# Minibinder edits against a JAB domain-containing protein

Target, JAB domain-containing protein: MKLIDTPIKLNFLKLITRLSLLNNCEICGLGVKNSLFFLKNIAPDKKTGFLVDPIDYFGIFNKSKIDFCFHSHPEGSCNPSSMDIEMSQNALIDFLIFSVRDKKFSLYNPVREETIYFSI

Starting binder: MKISPEDKEKFLRLLEFYAAISPKIRKLADELKNRFLEGVEKAEDPIEFKYELLRELKKAIEQ

Predicted starting complex, target first:
């Protein structure tokens, strides 16, 4: 597997990996320049989906530029779903997805409409 | 100062983010965008106005 340079801080990737491996449900949150915010997943089925609480989202959004939204897939690949792509495109925010199964990340860029894949 | 065009666009995109969830949420998000655009410049507290709109969105998501 080829390591690709990514704009996301290694410490953020390590934290997402650690917390994803400790959970059997999808975790989610937001990344900003200097902070990673793990946020409540309010999806009806947290094992197969995620939704960030809009109150939590706005609280961060109101004070910071959001660099990416992240979530984990406990049992699936890190491929962005059609809903992931639509949500990313609608907000113009990168989506970072971690597969617990595969120990792999993807990063979807909605401006370039491209996905890169990497591991740490 | 009044809300900038950039801040308007950011809030509209926040609502659009959730619109992907379902046709029901898309319909509500579109209604909330209209209410936002019509009311935000007149709101006594623009930040609280935005929170009020997002509380409606959250309730609909949680149903």
């Amino acid at each position: 597997m080829k390591l690709i340079d990514t704009p996301i801080k290694l410490n953020f990737l390590k934290l997402i990996t650690r917390l994803s491996l400790l959970n059997n449900c999808e975790i989610c949150g937001l990344g900003v320049k200097n902070s990673l915010f793990f946020l409540k997943n309010i999806a009806p089925d947290k094992k197969t989906g995620f939704l960030v609480d809009p109150i939590d989202y706005f609280g961060i959004f109101n004070k910071s530029k959001i660099d990416f939204c992240f979530h984990s897939h406990p049992e699936g690949s890190c491929n962005p779903s059609s809903m992931d792509i639509e949500m990313s495109q609608n907000a113009l925010i990168d989506f970072l997805i971690f597969s617990v199964r595969d120990k792999k990340f993807s990063l979807y860029n909605p401006v370039r409409e491209e996905t890169i894949y990497f591991s740490i | 100062m009044k809300i900038s065009p950039e801040d308007k666009e950011k809030f509209l995109r926040l609502l659009e983010f959730y619109a992907a969830i379902s046709p029901k949420i898309r319909k509500l998000a579109d209604e909330l965008k209209n209410r936002f655009l019509e009311g935000v410049e007149k709101a006594e507290d623009p930040i609280e106005f935005k929170y009020e709109l997002l509380r409606e969105l959250k309730k609909a998501i949680e149903q």

All structures and effects of sequence changes were predicted by computation rather than measured.

## Mutant 1

Against the target, the p.Glu16Ala, p.Ile21Phe form was predicted to perform better than the starting binder, and both edits were carried forward. In binder helix 1, Ala16 kept the backbone hydrogen bond to target Asn90, which needs no glutamate side chain. The larger Phe21 retained isoleucine's contact with target Leu51 and also reached Pro44. Either edit could have supplied the gain.

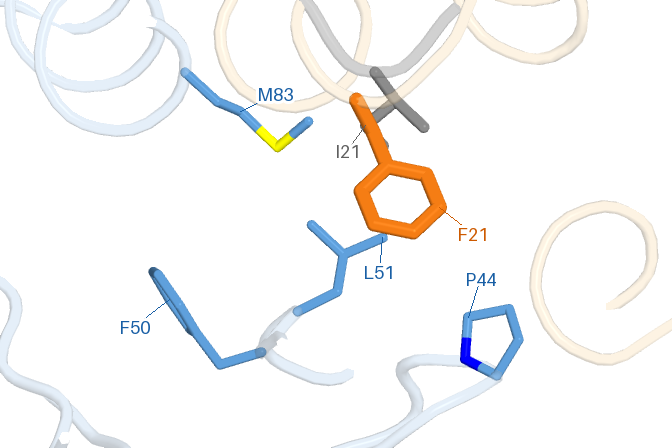
Edit p.Ile21Phe (old side chain gray, new orange) with target Pro44, Phe50, Leu51 and Met83 (blue). Here and below, any dashes link polar atoms that lie close in one sampled model; the description keeps to bonds found in a majority of the models.

## Mutant 2

With p.Phe17Lys and p.Tyr18Phe, the modelled interaction was disfavoured relative to the best design so far. In helix 1, binder residue 17 lost target Phe95, while residue 18 lost target Tyr57 and its hydrogen bond to the Val52 backbone. Both the charge among nonpolar groups and the missing hydroxyl were plausible costs.

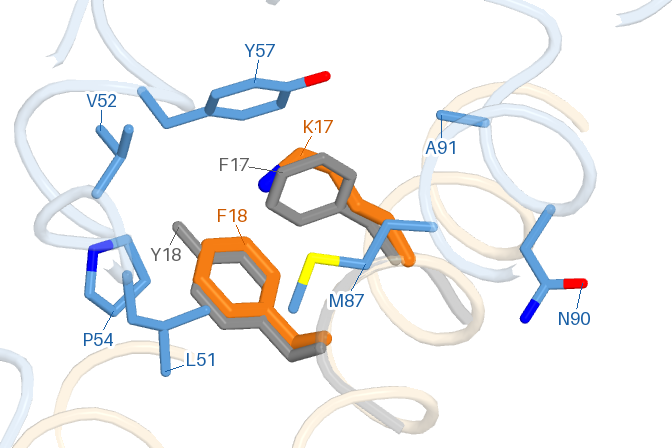
Edits p.Phe17Lys and p.Tyr18Phe with target Val52, Tyr57, Met87 and Ala91.

## Mutant 3

Bearing p.Leu14Gln, p.Phe21Ile and p.Lys50Ala, the binder was expected to bind less strongly than the best design so far. Its Gln14 gained a hydrogen bond to the target Pro54 backbone, but the polar amide probably suited target Tyr57, Phe58 and Phe61 less well than leucine. Binder Ile21 no longer reached target Pro44, while Ala50 in helix 3 still met target Phe58.

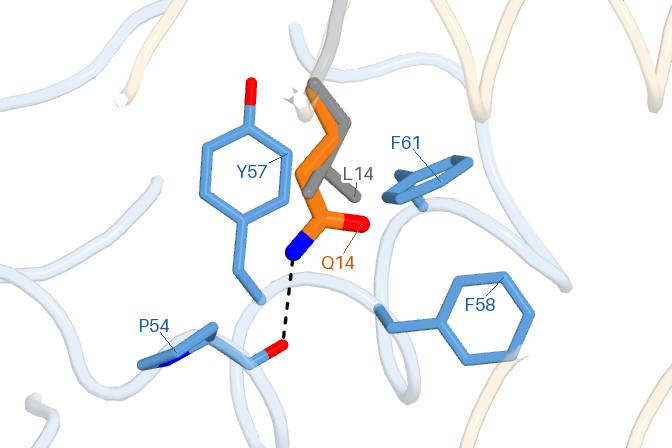
Edit p.Leu14Gln with target Pro54, Tyr57, Phe58 and Phe61.

## Mutant 4

The p.Leu14Arg, p.Leu57Ile form was predicted to perform far worse than the best design so far. Binder Arg14 traded packing against target Phe58 and Phe61 for hydrogen bonds to the backbones of Tyr57, Phe61 and Ser64, apparently a poor exchange on this aromatic surface. Binder Ile57 only grazed target Pro54, where leucine had rested.

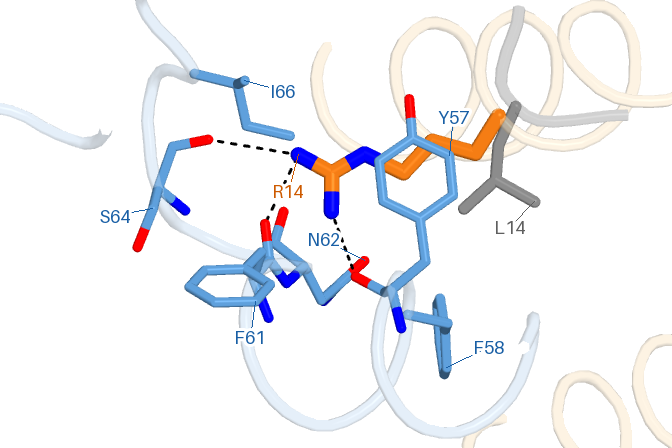
Edit p.Leu14Arg with target Tyr57, Phe58, Phe61 and Ser64.

## Mutant 5

Under p.Arg13Asn, p.Ala20Asn and p.Leu54Trp, the computed interaction was strongly disfavoured. The binder's shorter Asn13 lost arginine's hydrogen bond to the target Asn90 backbone and most of its contact with Ala91 and Leu92. A new hydrogen bond from binder Asn20 to target Glu86 did not rescue the mutant. Binder Trp54 added bulk against the same target residues, Pro54 and Phe58.

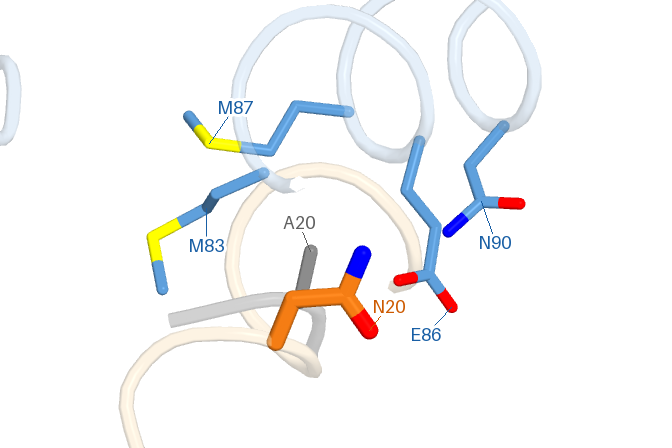
Edit p.Ala20Asn with target Met83, Glu86, Met87 and Asn90.

## Mutant 6

Carrying p.Ala20Glu, p.Leu57Phe and p.Glu62Asp, the binder was predicted to bind less strongly. Its Glu20 hydrogen-bonded to target Asn90 but lay near target Glu86, where like charges probably repelled. In helix 3, binder Phe57 stayed on target Pro54, while binder Asp62 and Ile61 lost touch with target Ile42.

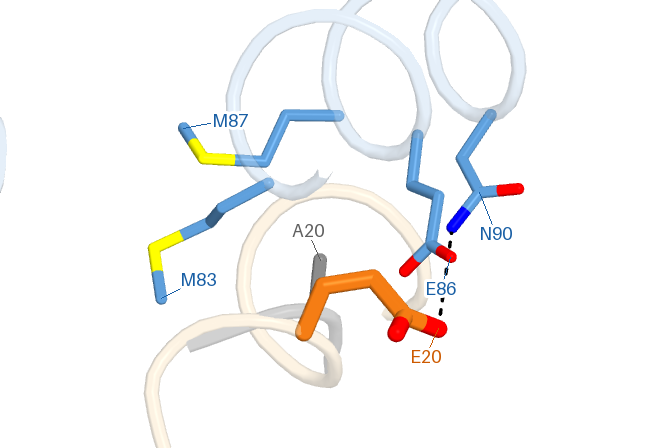
Edit p.Ala20Glu with target Met83, Glu86, Met87 and Asn90.

## Mutant 7

The p.Tyr18Trp, p.Lys50Trp, p.Leu54Trp form performed far worse in prediction than the best design so far. Binder Trp18 kept the hydrogen bond to the target Val52 backbone, and binder Trp50 and Trp54 both lay against target Phe58. Crowding was possible, but the largely preserved contacts did not explain so large a drop.

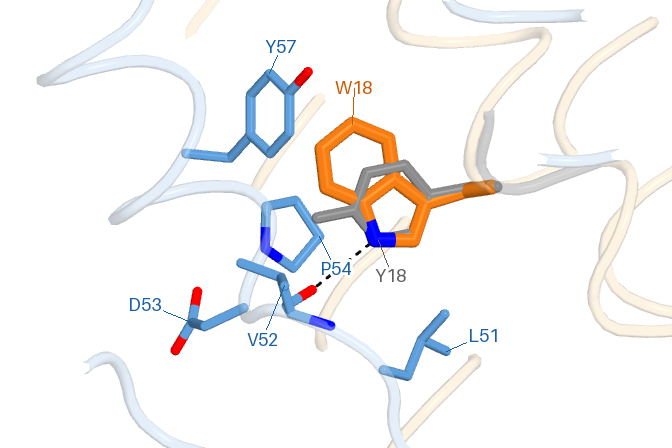
Edit p.Tyr18Trp with target Leu51, Val52, Pro54 and Tyr57.

## Mutant 8

With p.Lys10Glu and p.Leu14Gln, the modelled interaction was disfavoured. Binder residue 10, in helix 1, stayed against target Phe61 despite its reversed charge. Binder Gln14 again hydrogen-bonded to the target Pro54 backbone but lost leucine's contact with Phe61, consistent with a preference for nonpolar side chains here.

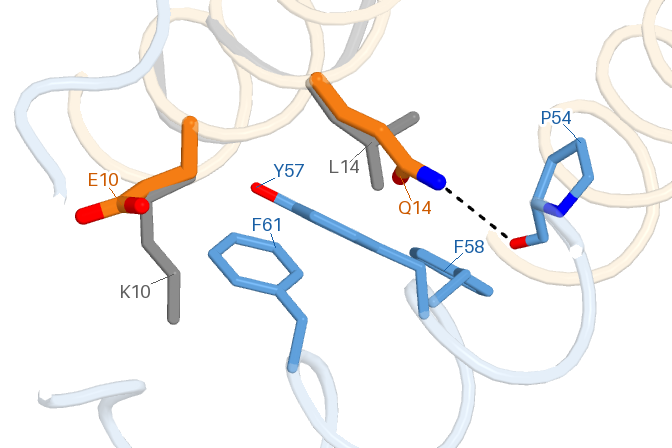
Edits p.Leu14Gln and p.Lys10Glu with target Pro54, Tyr57, Phe58 and Phe61.

## Mutant 9

Bearing p.Phe21Met and p.Lys58Ile, the binder was expected to bind far less strongly. Its placement was too uncertain to assign new contacts. Previously, binder Phe21 had covered target Pro44 and Leu51, and Lys58 in helix 3 had formed a salt bridge with target Asp53. Isoleucine cannot form that charge pair, which may have contributed.

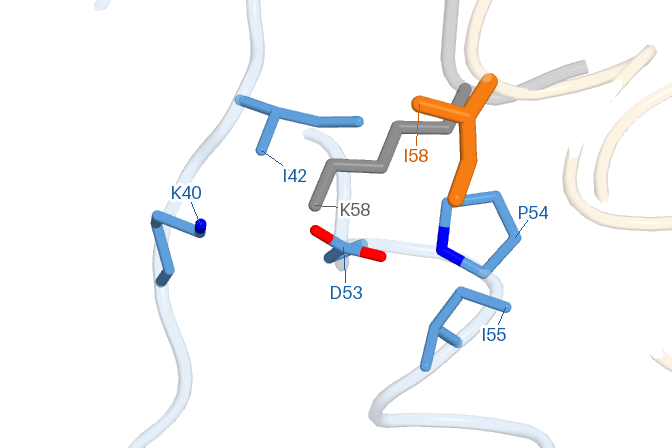
Edit p.Lys58Ile with target Lys40, Asp53 and Pro54.

## Mutant 10

The p.Phe17Tyr, p.Tyr18Arg form was computed to perform far worse than the best design so far. Binder Tyr17 kept phenylalanine's partners, and Arg18 preserved the hydrogen bond to the target Val52 backbone, though not the packing there. The cost may have come from adding a hydroxyl and a charge to largely nonpolar surroundings.

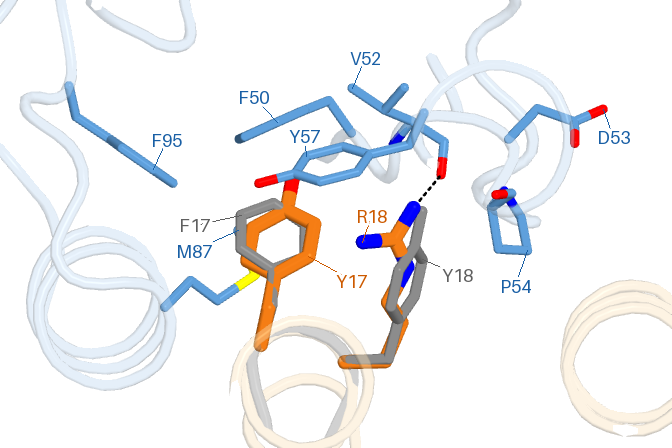
Edits p.Phe17Tyr and p.Tyr18Arg with target Val52, Pro54, Tyr57, Met87 and Phe95.

## Mutant 11

Under p.Phe11Tyr, p.Arg13His and p.Ala20Gly, the predicted interaction was disfavoured. In helix 1, binder Tyr11 still met target Phe58, but His13 lost the hydrogen bond to target Asn90 and only brushed Ala91 and Leu92. Binder Gly20 lacked the methyl group that had rested on target Glu86 and Met87, and may also have loosened the helix.

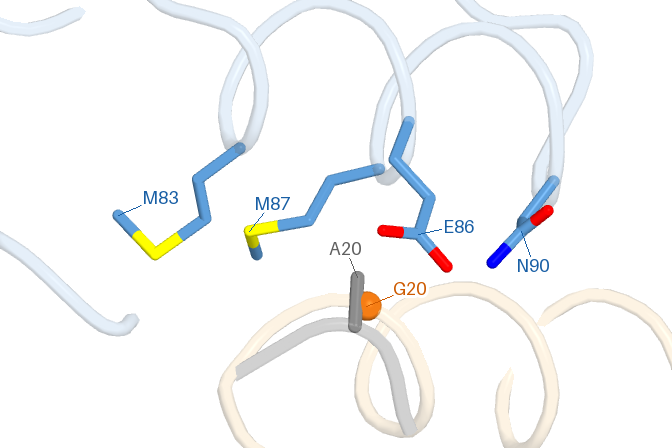
Edit p.Ala20Gly with target Met83, Glu86, Met87 and Asn90.

## Mutant 12

With p.Phe11Lys and p.Ala20Pro, the binder was modelled as binding less strongly. Its Lys11 kept target Phe58 and added Phe61, while its Pro20 retained target Glu86 and Met87, so the contacts offered little explanation. Proline may have strained helix 1, or lysine's charge may have been unwelcome beside the rings.

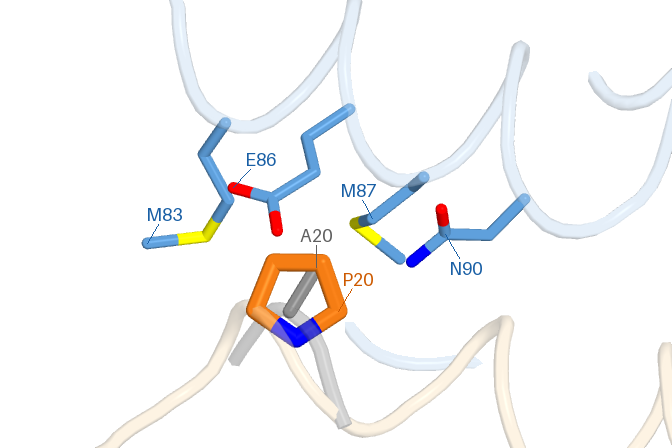
Edit p.Ala20Pro with target Met83, Glu86, Met87 and Asn90.

## Mutant 13

The p.Leu14Lys, p.Phe17Leu, p.Tyr18His form was predicted to perform far worse than the best design so far. No reliable arrangement of the complex emerged. The replaced binder residues had all touched target Tyr57, so changing them together, with an added charge, plausibly disrupted the hydrophobic centre of the interface.

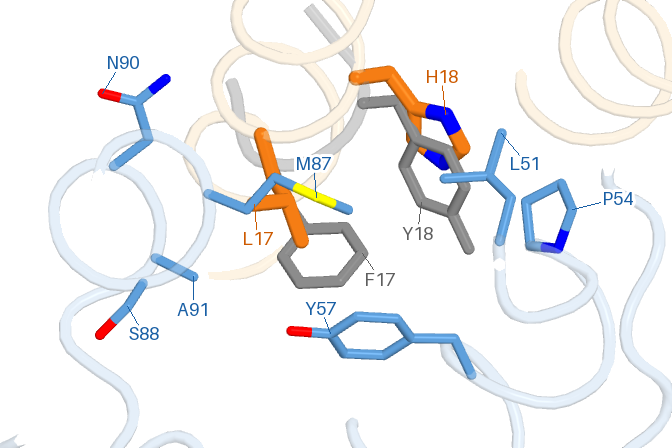
Edits p.Phe17Leu and p.Tyr18His, laid onto the earlier design's pose, with target Leu51, Pro54, Tyr57 and Met87.

## Mutant 14

Under p.Lys10Leu, p.Ala16Val and p.Arg55Val, the computed interaction was strongly disfavoured. Binder Leu10 still met target Phe61, Val16 kept its backbone hydrogen bond to target Asn90, and Val55 in helix 3 remained at the fringe of target Ile55. These contacts did not explain the loss, though valine's low helix propensity may have mattered.

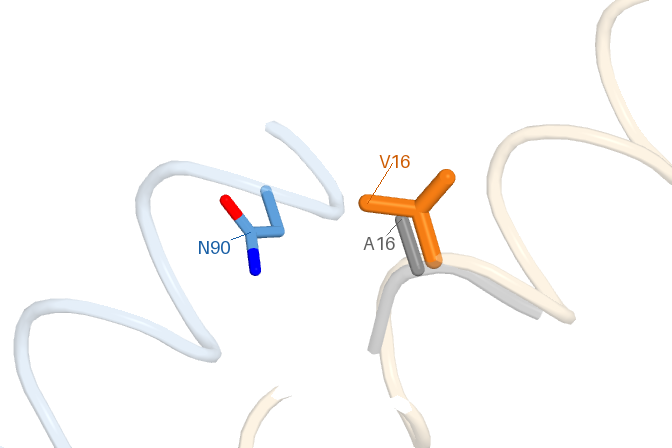
Edit p.Ala16Val with target Asn90.

## Mutant 15

Bearing p.Phe17Tyr, p.Tyr18His and p.Glu62Ser, the binder was expected to bind far less strongly. Its Tyr17 additionally reached target Cys69, while Ser62 lost a faint contact with target Ile42. Binder His18 kept its hydrogen bond but stopped packing against target Val52 and Tyr57, suggesting that the bond alone could not replace tyrosine's fit.

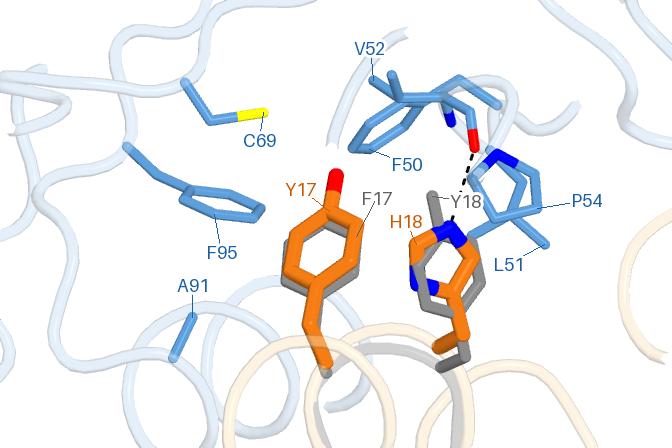
Edits p.Phe17Tyr and p.Tyr18His with target Leu51, Val52, Pro54, Cys69 and Phe95.

## Mutant 16

The p.Leu14Met, p.Phe17Met, p.Ile47Val form was predicted to perform better than the best design so far, and all three edits were carried forward. Binder Met14 kept target Tyr57, Phe58 and Phe61 and added Pro54. Binder Met17 kept target Tyr57, Met87 and Ala91 but released Phe95, and Val47 in helix 3 stayed peripheral. Binder Phe21 gained target Ala43 and Met83, while Tyr18 lost packing against target Val52 and Tyr57. Flexible, nonpolar methionines may have fitted the surface better, although no edit was tested alone.

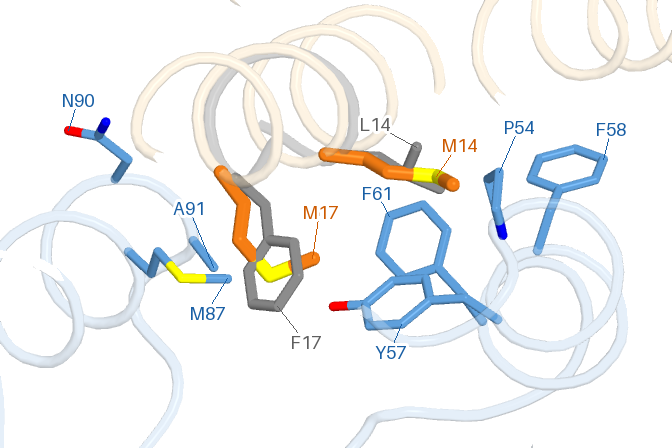
Edits p.Phe17Met and p.Leu14Met with target Pro54, Tyr57, Phe58, Phe61, Met87 and Ala91.

## Mutant 17

With p.Lys10Gln and p.Lys50Gln, the modelled interaction was essentially unaffected, and neither edit was kept. The binder's glutamines lay against target Phe61 and Phe58, respectively, as the lysines had. Neither contact appeared to need a positive charge.

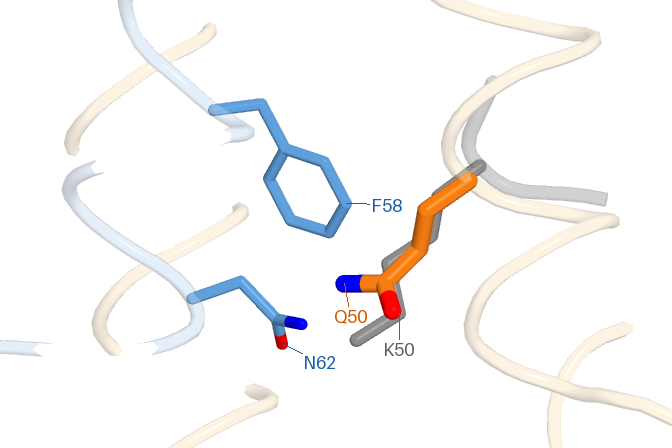
Edit p.Lys50Gln with target Phe58 and Asn62.

## Mutant 18

Carrying p.Lys10Ile, p.Phe21Tyr and p.Leu54Phe, the binder was predicted to bind less strongly than the best design so far. Its Ile10 stayed on target Phe61, Tyr21 added target Met87, and Phe54 added target Pro54. Binder Met14 and Ile61 both lost that proline, so the larger rings may have shifted the fit.

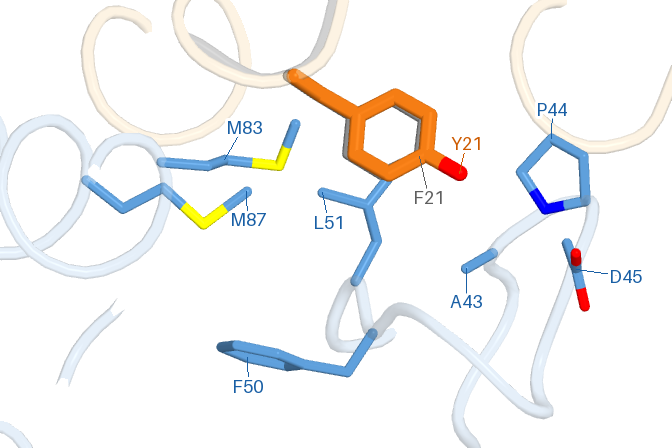
Edit p.Phe21Tyr with target Ala43, Pro44, Leu51, Met83 and Met87.

## Mutant 19

The p.Phe21Ala, p.Lys50Gln form was computed to perform on a par with the best design so far and was not kept. Binder Ala21 retained target Leu51 but lost Ala43, Pro44 and Met83, suggesting that the ring was dispensable in this background. Binder Gln50 stayed on target Phe58, and binder Lys10 gained a hydrogen bond to the target Phe61 backbone.

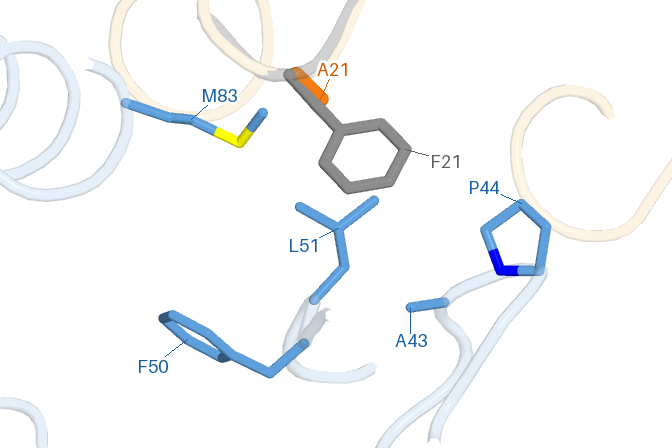
Edit p.Phe21Ala with target Ala43, Pro44, Leu51 and Met83.

## Final design

Mutant 16 was the best overall, carrying p.Leu14Met, p.Glu16Ala, p.Phe17Met, p.Ile21Phe and p.Ile47Val. It was predicted to perform far better than the starting binder, with a confidently modelled interface.

Final binder: MKISPEDKEKFLRMLAMYAAFSPKIRKLADELKNRFLEGVEKAEDPVEFKYELLRELKKAIEQ

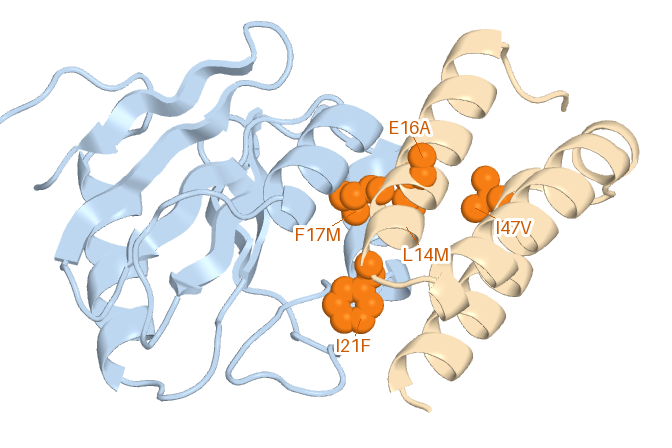
The final complex, with the target pale blue, the binder pale orange and side chains that differ from the start as orange spheres.

## What the predictions favoured

Edits always came in groups, so these preferences were inferred. The predictions favoured a nonpolar face on binder helix 1. Position 14 suited methionine or leucine against target Tyr57, Phe58 and Phe61, and position 17 suited methionine or phenylalanine against target Tyr57, Met87 and Ala91. Binder Tyr18 combined ring packing with a hydrogen bond to the target Val52 backbone, and every mutant replacing it fared worse. So did every mutant replacing the binder's long Arg13, beside target Ala91 and Leu92, or its small Ala20, beside target Glu86 and Met87.

Around this core, binder helix 3 laid Tyr51, Leu54, Leu57 and Ile61 across a target surface that included Pro54, Ile55 and Phe58. Binder Lys58 and Arg26 formed salt bridges with target Asp53 and Glu86, respectively, although Arg26 was never varied. Binder positions 10 and 50 tolerated glutamine, and position 21 tolerated alanine.

The predictions disfavoured binders with polar or charged residues at 14, lysine or tyrosine at 17, aromatic bulk at 54, or isoleucine in place of Lys58. Extra hydrogen bonds or contacts did not by themselves signal a better design.